Student: The target is a Barstar family protein from an unclassified Streptomyces, possibly just one domain of it.

Target sequence: MTSTASTASTASTASTASAASAAPPAKEVRGSHCRTTLDLFAEWADVLDFPDYFGHNWDAFEECLFTVIESVESAQSAEYVGPVTVVVRDAALLLVDEEPRQLATFLAIVDTVGKEGRFTLKAGPEA

Starting minibinder: NNPPLNHPPSGFDEDFSEIILRVIPYIEESKDDEKYAEQASEAFEEALKIAEKYNGELYKELKEGLKESIKKVSPKVRSYFEKYLN

In silico complex, binder last:
Amino acid sequence: MTSTASTASTASTASTASAASAAPPAKEVRGSHCRTTLDLFAEWADVLDFPDYFGHNWDAFEECLFTVIESVESAQSAEYVGPVTVVVRDAALLLVDEEPRQLATFLAIVDTVGKEGRFTLKAGPEA
Amino acid sequence: NNPPLNHPPSGFDEDFSEIILRVIPYIEESKDDEKYAEQASEAFEEALKIAEKYNGELYKELKEGLKESIKKVSPKVRSYFEKYLN
Repeated sequence: MTSTASTASTASTASTASAASAAPPAKEVRGSHCRTTLDLFAEWADVLDFPDYFGHNWDAFEECLFTVIESVESAQSAEYVGPVTVVVRDAALLLVDEEPRQLATFLAIVDTVGKEGRFTLKAGPEA
Repeated sequence: NNPPLNHPPSGFDEDFSEIILRVIPYIEESKDDEKYAEQASEAFEEALKIAEKYNGELYKELKEGLKESIKKVSPKVRSYFEKYLN
């Protein structure tokens, strides 16, 4: 009885207690709930916990994103562990019912808040 | 003053192509509608700036998509996009 095969797997399980030290969990928004600008504001405010004073417009959206980013950075103390990450499911539906200018504004805001690697947007898998 | 995080300086990763590439159909939908063409050209310009800064393959895809889509629109609509063809 010389079986110690379970010993080889202990090195891979060392990360189980890393929830506090890992990058912030990615947040998911549903592109199907972001077909219009107002729907996008509601979905993102809910998922990212925007403050109650969020005035549903692009300027306020940008300010609230910075507020969320700064809040996460403060909670990480002196150790940076990663950007705020948002995954967009069904990304093809994002703002699909809006005129193209709305998508352009959204893209410009994401580019702005993501400078210095503080925020990352990913396209999630399609259903 | 945050130090670089060893990943792209924009807010997009390499998978954002799906969102960005959606601007190409807007060009085709412009056809004879100058108001829609103006909005589509603004969306394309923003997408192109992001791709140029960040993702050379996506930049090439946007340029090729423009060349193909502009063949399908009226000359007056086409003028909104010709500045991006170099």

How does this design sit on the target?

Tutor: The structures and outcomes we discuss all come from computation, not measurement. The binder has 86 residues, so every residue numbered 88 or higher here is the target's.

In a binder loop, G11 and D13 form backbone hydrogen bonds with the target strand at L121, while F12 rests against L107, V110 and D111. The first helix brings I19 to A91 and L94, and Y26 to P100 and L103. The second follows the target helix from P100 to D111, with salt bridges from E42 to R101 and from K53 to D111.

Student: What does A43E do?

Tutor: It is predicted to impair binding severely. A43, in the second helix, lies against P100 and A104. Glutamate also reaches L103, but neighbouring Q39 loses contact with P100 and E46 with A104. A larger, charged side chain probably fits poorly on this nonpolar patch.

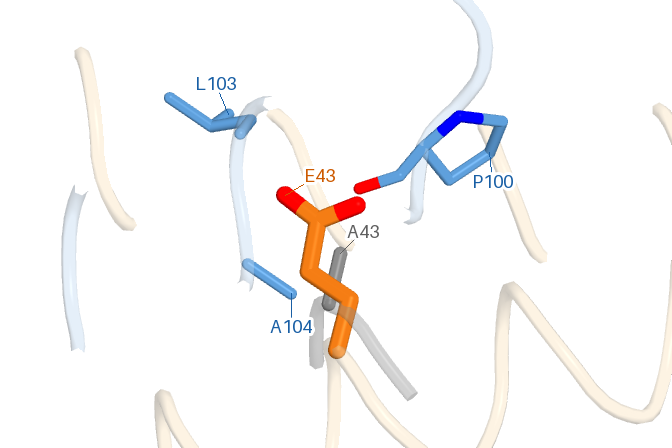
A43E beside target P100, L103 and A104, with the old side chain gray, the new one orange and target residues blue. Each close-up shows one of several predicted models, with close polar atoms joined by dashes; the text goes by what most predictions agree on, which may be fewer bonds.

Student: And Q39S, one turn earlier?

Tutor: This mutant scores above the start and becomes the best design so far. Serine keeps glutamine's hydrogen bond to E99 and its contacts with P100 and R101, and adds a hydrogen bond to the R101 backbone. A short polar side chain may suit the beginning of the target helix, where backbone groups are exposed.

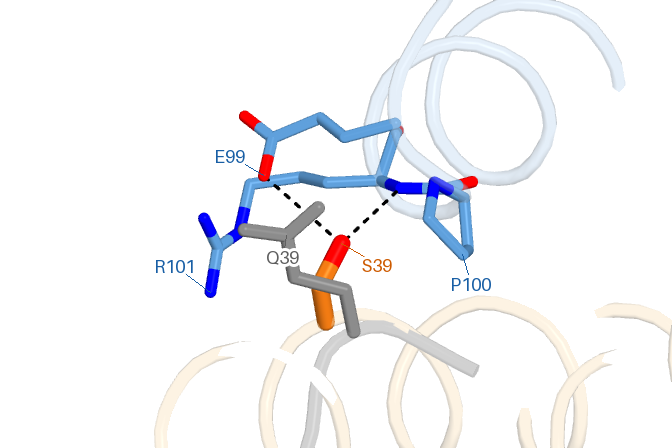
Q39S with target E99, P100 and R101.

Student: With S39 in place, what about F12L/V23F?

Tutor: The modelled interaction gets weaker. F12 spans L107, V110, D111 and L121, whereas leucine retains only V110. In the first helix, V23 only grazes L103, and phenylalanine there reaches L103, A104 and L107. Losing the loop's ring may outweigh that gain, or the new ring may crowd the interface.

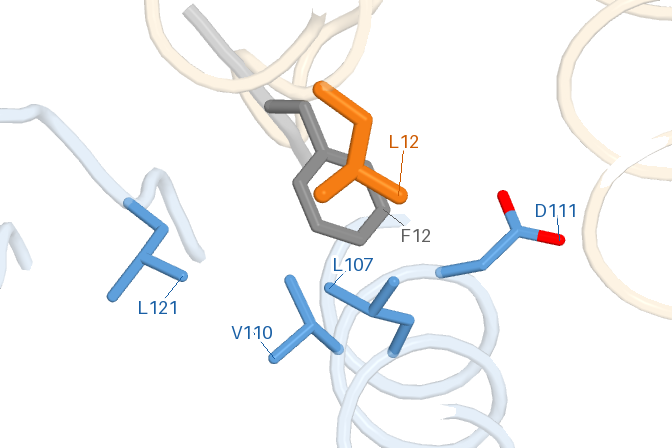
F12L with target L107, V110, D111 and L121.

Student: What happens with I27V?

Tutor: It scores level with the best design so far, so I27 stays. Neither side chain makes lasting contact with the target from this spot in the first helix.

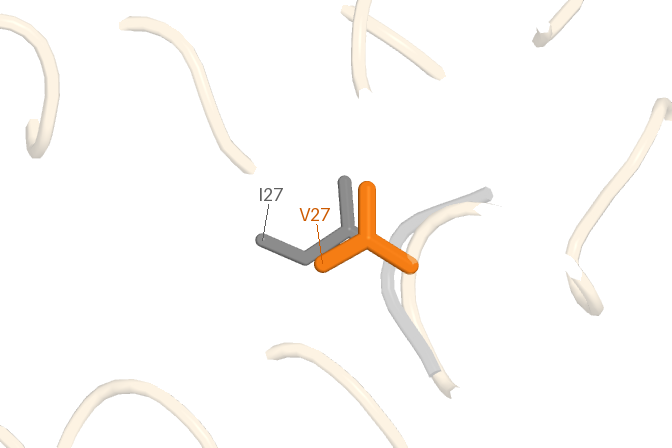
I27V, with no target residue near enough to draw.

Student: And its neighbour, with Y26M?

Tutor: Predicted binding is essentially unchanged, and the substitution is not kept. Tyrosine covers P100 and L103, methionine only P100, so the ring seems dispensable.

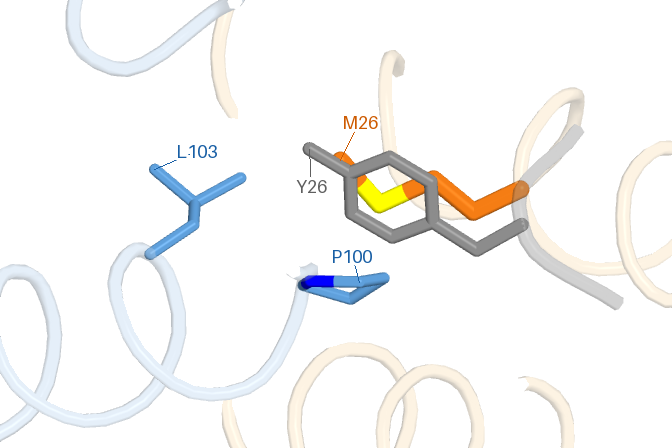
Y26M with target P100 and L103.

Student: How does A40L fare?

Tutor: It is predicted to destabilize the complex greatly. Both residues touch P100 from the second helix, but with leucine, Y26 loses P100 and L103, and S39 loses its hydrogen bond to E99. The extra bulk probably pushes these neighbours off the target.

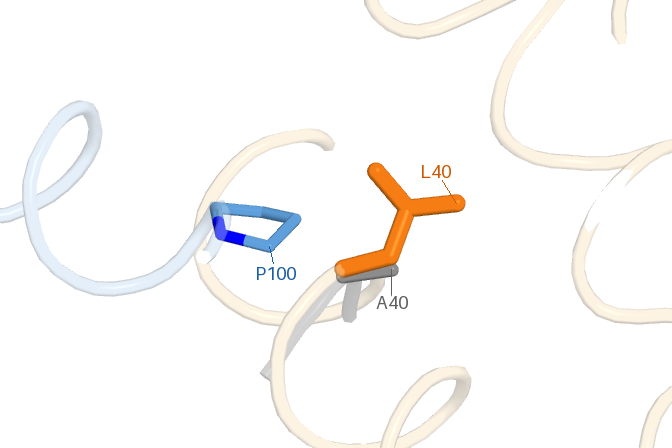
A40L with target P100.

Student: What about E46D/Y54D, further along that helix?

Tutor: The pair scores below the best design so far. E46 lies along A104, L107 and A108, despite the like charge of D111 nearby. The shorter aspartate keeps the charge but only brushes A104 and A108. Position 54 has no consistent target contact either way, so lost packing at 46 is a plausible cause, though it isn't isolated.

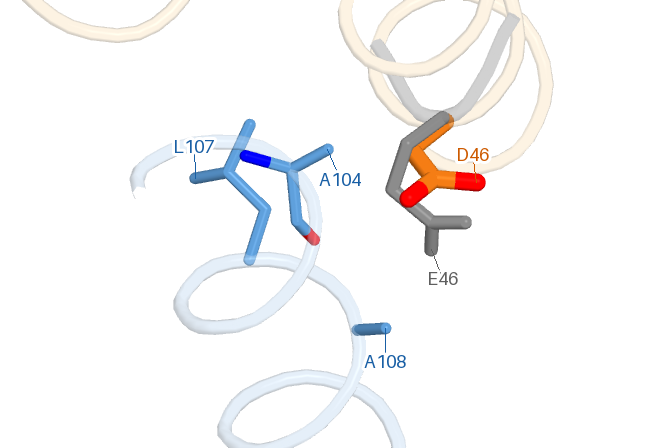
E46D with target A104, L107 and A108.

Student: And L5I/A40L?

Tutor: The modelled interaction becomes much weaker. Loop position 5 stays off the target with either residue, while L40 touches P100 and Y26 again loses P100 and L103. A40L alone accounts for a drop of this size.

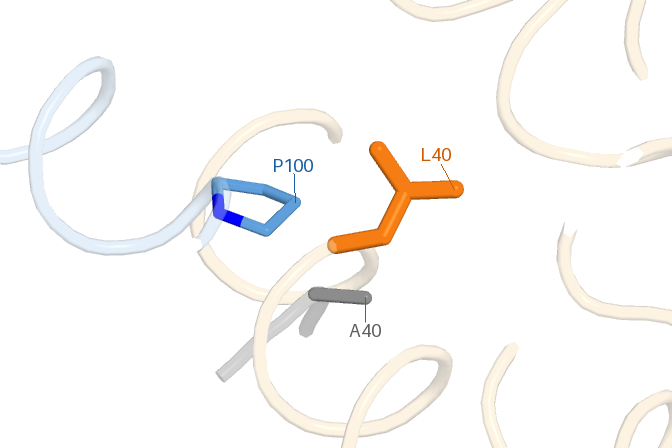
A40L, from the L5I/A40L mutant, with target P100.

Student: What comes of I19V/E46V?

Tutor: It is predicted to improve binding, making it the best design so far, with S39 retained. V19 touches A91 as isoleucine did. V46 keeps L107 and A108, gives up A104, and removes the negative charge near D111. F16 also gains contact with V88, and A43 with A104. Relieving repulsion while keeping nonpolar contact could help, but the two substitutions share the credit.

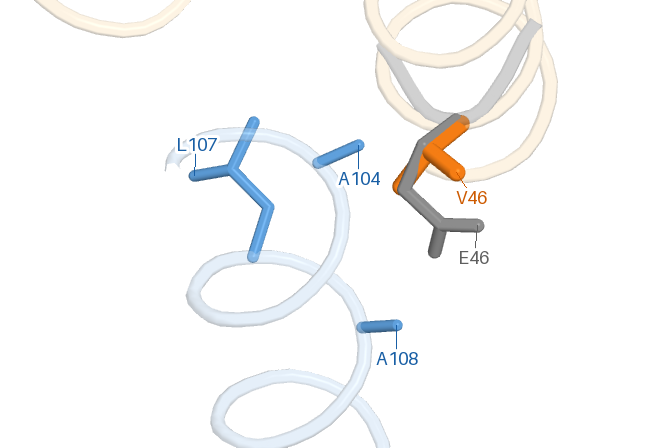
E46V with target A104, L107 and A108.

Student: Building on that, what does E42Y/Y54R do?

Tutor: It scores about the same and is set aside. Tyrosine at 42 trades the R101 salt bridge for contact with R101 and A104, while S39 loses its hold on R101. Y54 now hydrogen-bonds to D111, and arginine there finds no regular partner. Either those polar links matter little or the new packing offsets them.

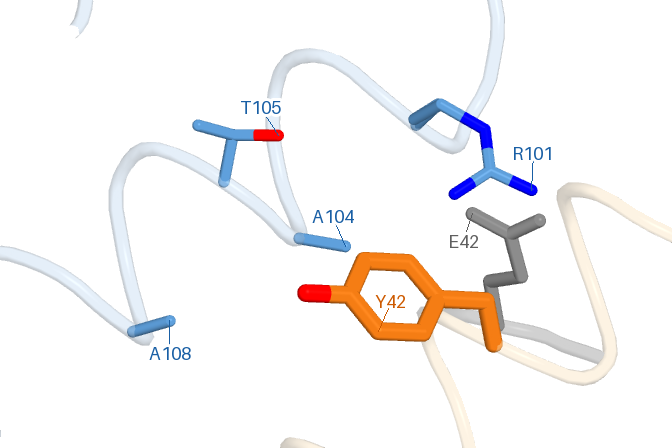
E42Y with target R101, A104, T105 and A108.

Student: And E42W/A43V?

Tutor: This combination is predicted to destabilize the complex. Tryptophan touches R101 without a salt bridge. Valine adds L103 to alanine's P100 and A104, but Y26 loses L103, A40 loses P100, and S39 loses its bond to the R101 backbone. As with A43E, I suspect crowding at 43, although tryptophan may contribute.

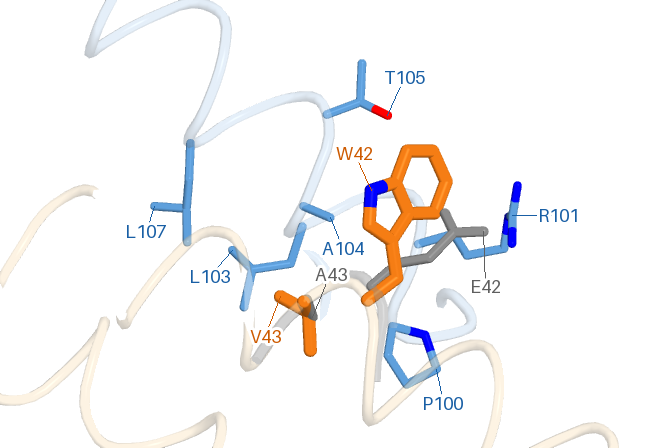
A43V and E42W with target P100, R101, L103, A104, T105 and L107.

Student: What about D15E/F16Y, early in the first helix?

Tutor: The mutant scores below the best design so far. D15 touches A123, and F16 nestles among V88, F106, L121 and A123. Neither replacement holds any contact with the target. Tyrosine's hydroxyl may be hard to accommodate in that hydrophobic pocket, though this pair cannot separate the causes.

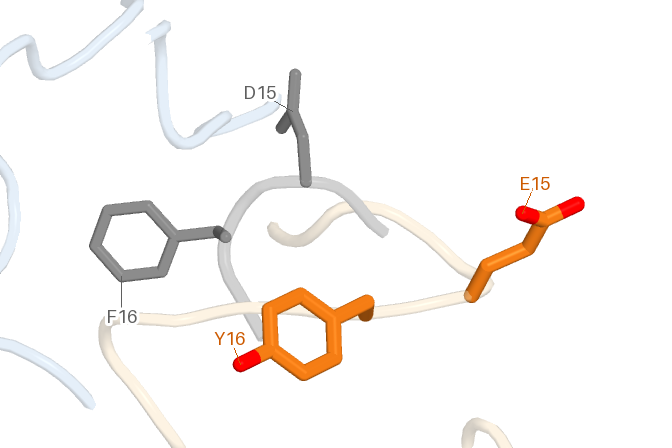
F16Y and D15E, with the old binder laid onto the new pose and no target residue near enough to draw.

Student: Does P9A change anything?

Tutor: Predicted binding holds steady, so proline remains. In this design P9 only skims G114, E116 and G117 from its loop, and alanine skims G114. There seems little to lose.

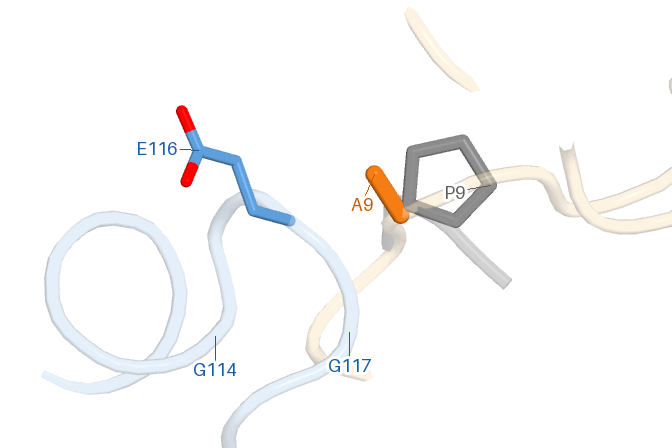
P9A with target G114, E116 and G117.

Student: How about F16L/Y26R?

Tutor: It is predicted to impair binding. Leucine gives up F16's pocket contacts, apart from a faint one with L121. Arginine at 26 keeps P100, loses L103 and hydrogen-bonds to the E98 backbone. Elsewhere F12 loses L121 and V46 loses L107. Since 26 tolerated methionine, I lean toward the emptied pocket as the cause, but arginine isn't tested alone.

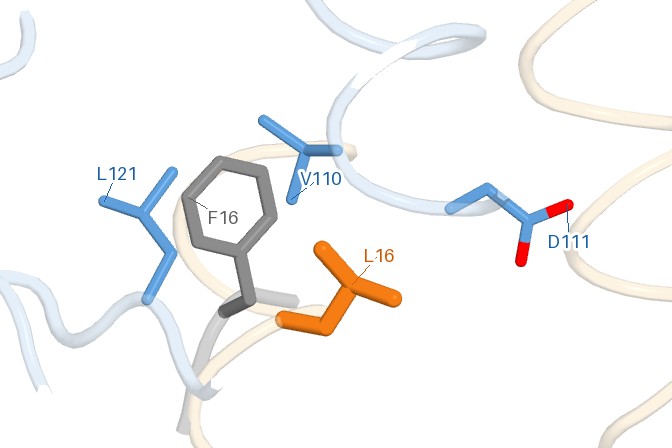
F16L with target V110, D111 and L121, the old binder laid onto the new pose.

Student: What happens with S39Q/V46E, which restores the starting residues there?

Tutor: It scores on a par with the best design so far, which keeps S39 and V46. Here glutamine makes serine's hydrogen bonds to both E99 and the R101 backbone, and glutamate touches L107 and A108 as valine does. So neither serine nor valine looks essential with V19 present, and the contacts don't fully explain the earlier gains.

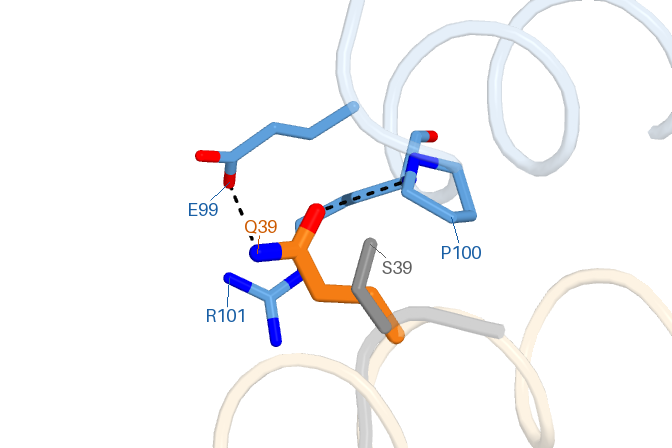
S39Q with target E99, P100 and R101.

Student: And E38M?

Tutor: The modelled interaction is no stronger or weaker, and E38 stays. It sits at the fringe of the interface, hardly reaching R101, and methionine makes no stable contact.

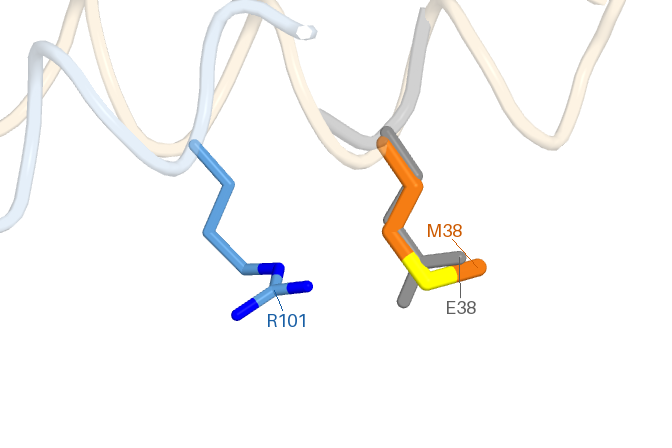
E38M with target R101.

Student: What does Y36F do?

Tutor: The prediction hardly moves, so tyrosine is retained. Either ring rests on P100 from the second helix, suggesting that the hydroxyl is unnecessary. Y26 loses L103 without apparent cost.

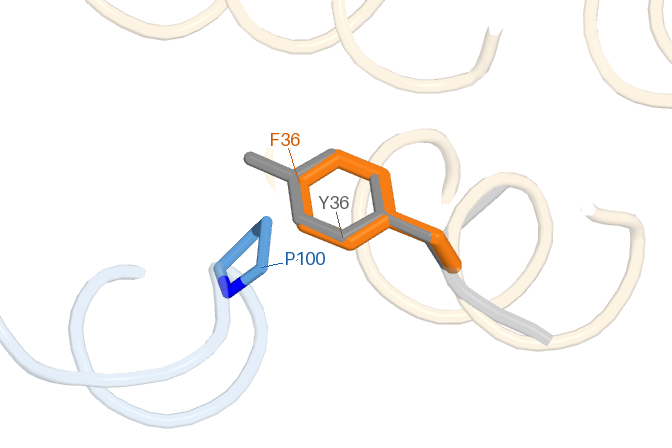
Y36F with target P100.

Student: And D15E/E42I?

Tutor: It also scores about level and is not adopted. E15 has only a light touch on A123, and I42 lies against R101 without the salt bridge, while S39 loses some R101 contact. That bridge again looks optional, and the tolerance of D15E here points toward F16Y in the earlier pair.

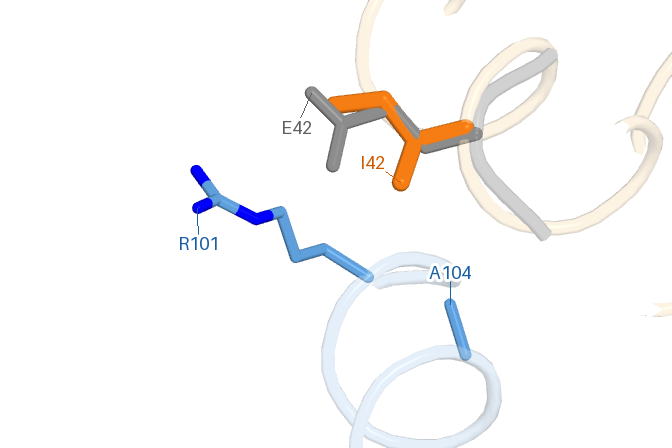
E42I with target R101 and A104.

Student: Which design is best overall?

Tutor: The one carrying I19V/Q39S/E46V. It scores far above the start and its interface is predicted with confidence, though real binding is unknown.

Final sequence: NNPPLNHPPSGFDEDFSEVILRVIPYIEESKDDEKYAESASEAFEVALKIAEKYNGELYKELKEGLKESIKKVSPKVRSYFEKYLN

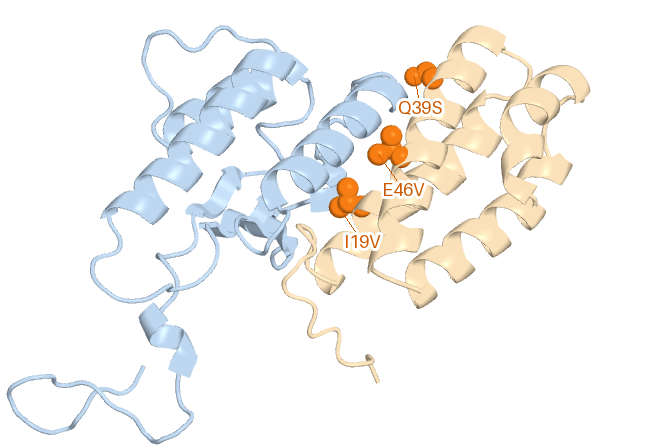
The final complex, with the target pale blue, the binder pale orange and side chains that differ from the start as orange spheres.

Student: So what does this target want from a binder?

Tutor: The predictions favor backbone pairing of G11 and D13 with L121, flanked by phenylalanines: F12 over L107 and V110, and F16 in the V88, F106, L121 and A123 pocket. The evidence for both rings comes from paired substitutions. They also favor alanine at 40 and 43, where the binder's helix runs close to P100 and A104.

Around that core, the preferred design has valine at 19 against A91, a hydrogen-bonding side chain at 39 for E99 and R101, and enough reach at 46 to meet L107 and A108, which valine or glutamate provides. I50 and K53 meet D111, but are never varied. Positions 9, 26, 27, 36, 38 and 42 accept some change.

What the predictions disfavor most is bulk at 40 and a large charged residue at 43, followed by mutants that replace either phenylalanine or put aspartate at 46.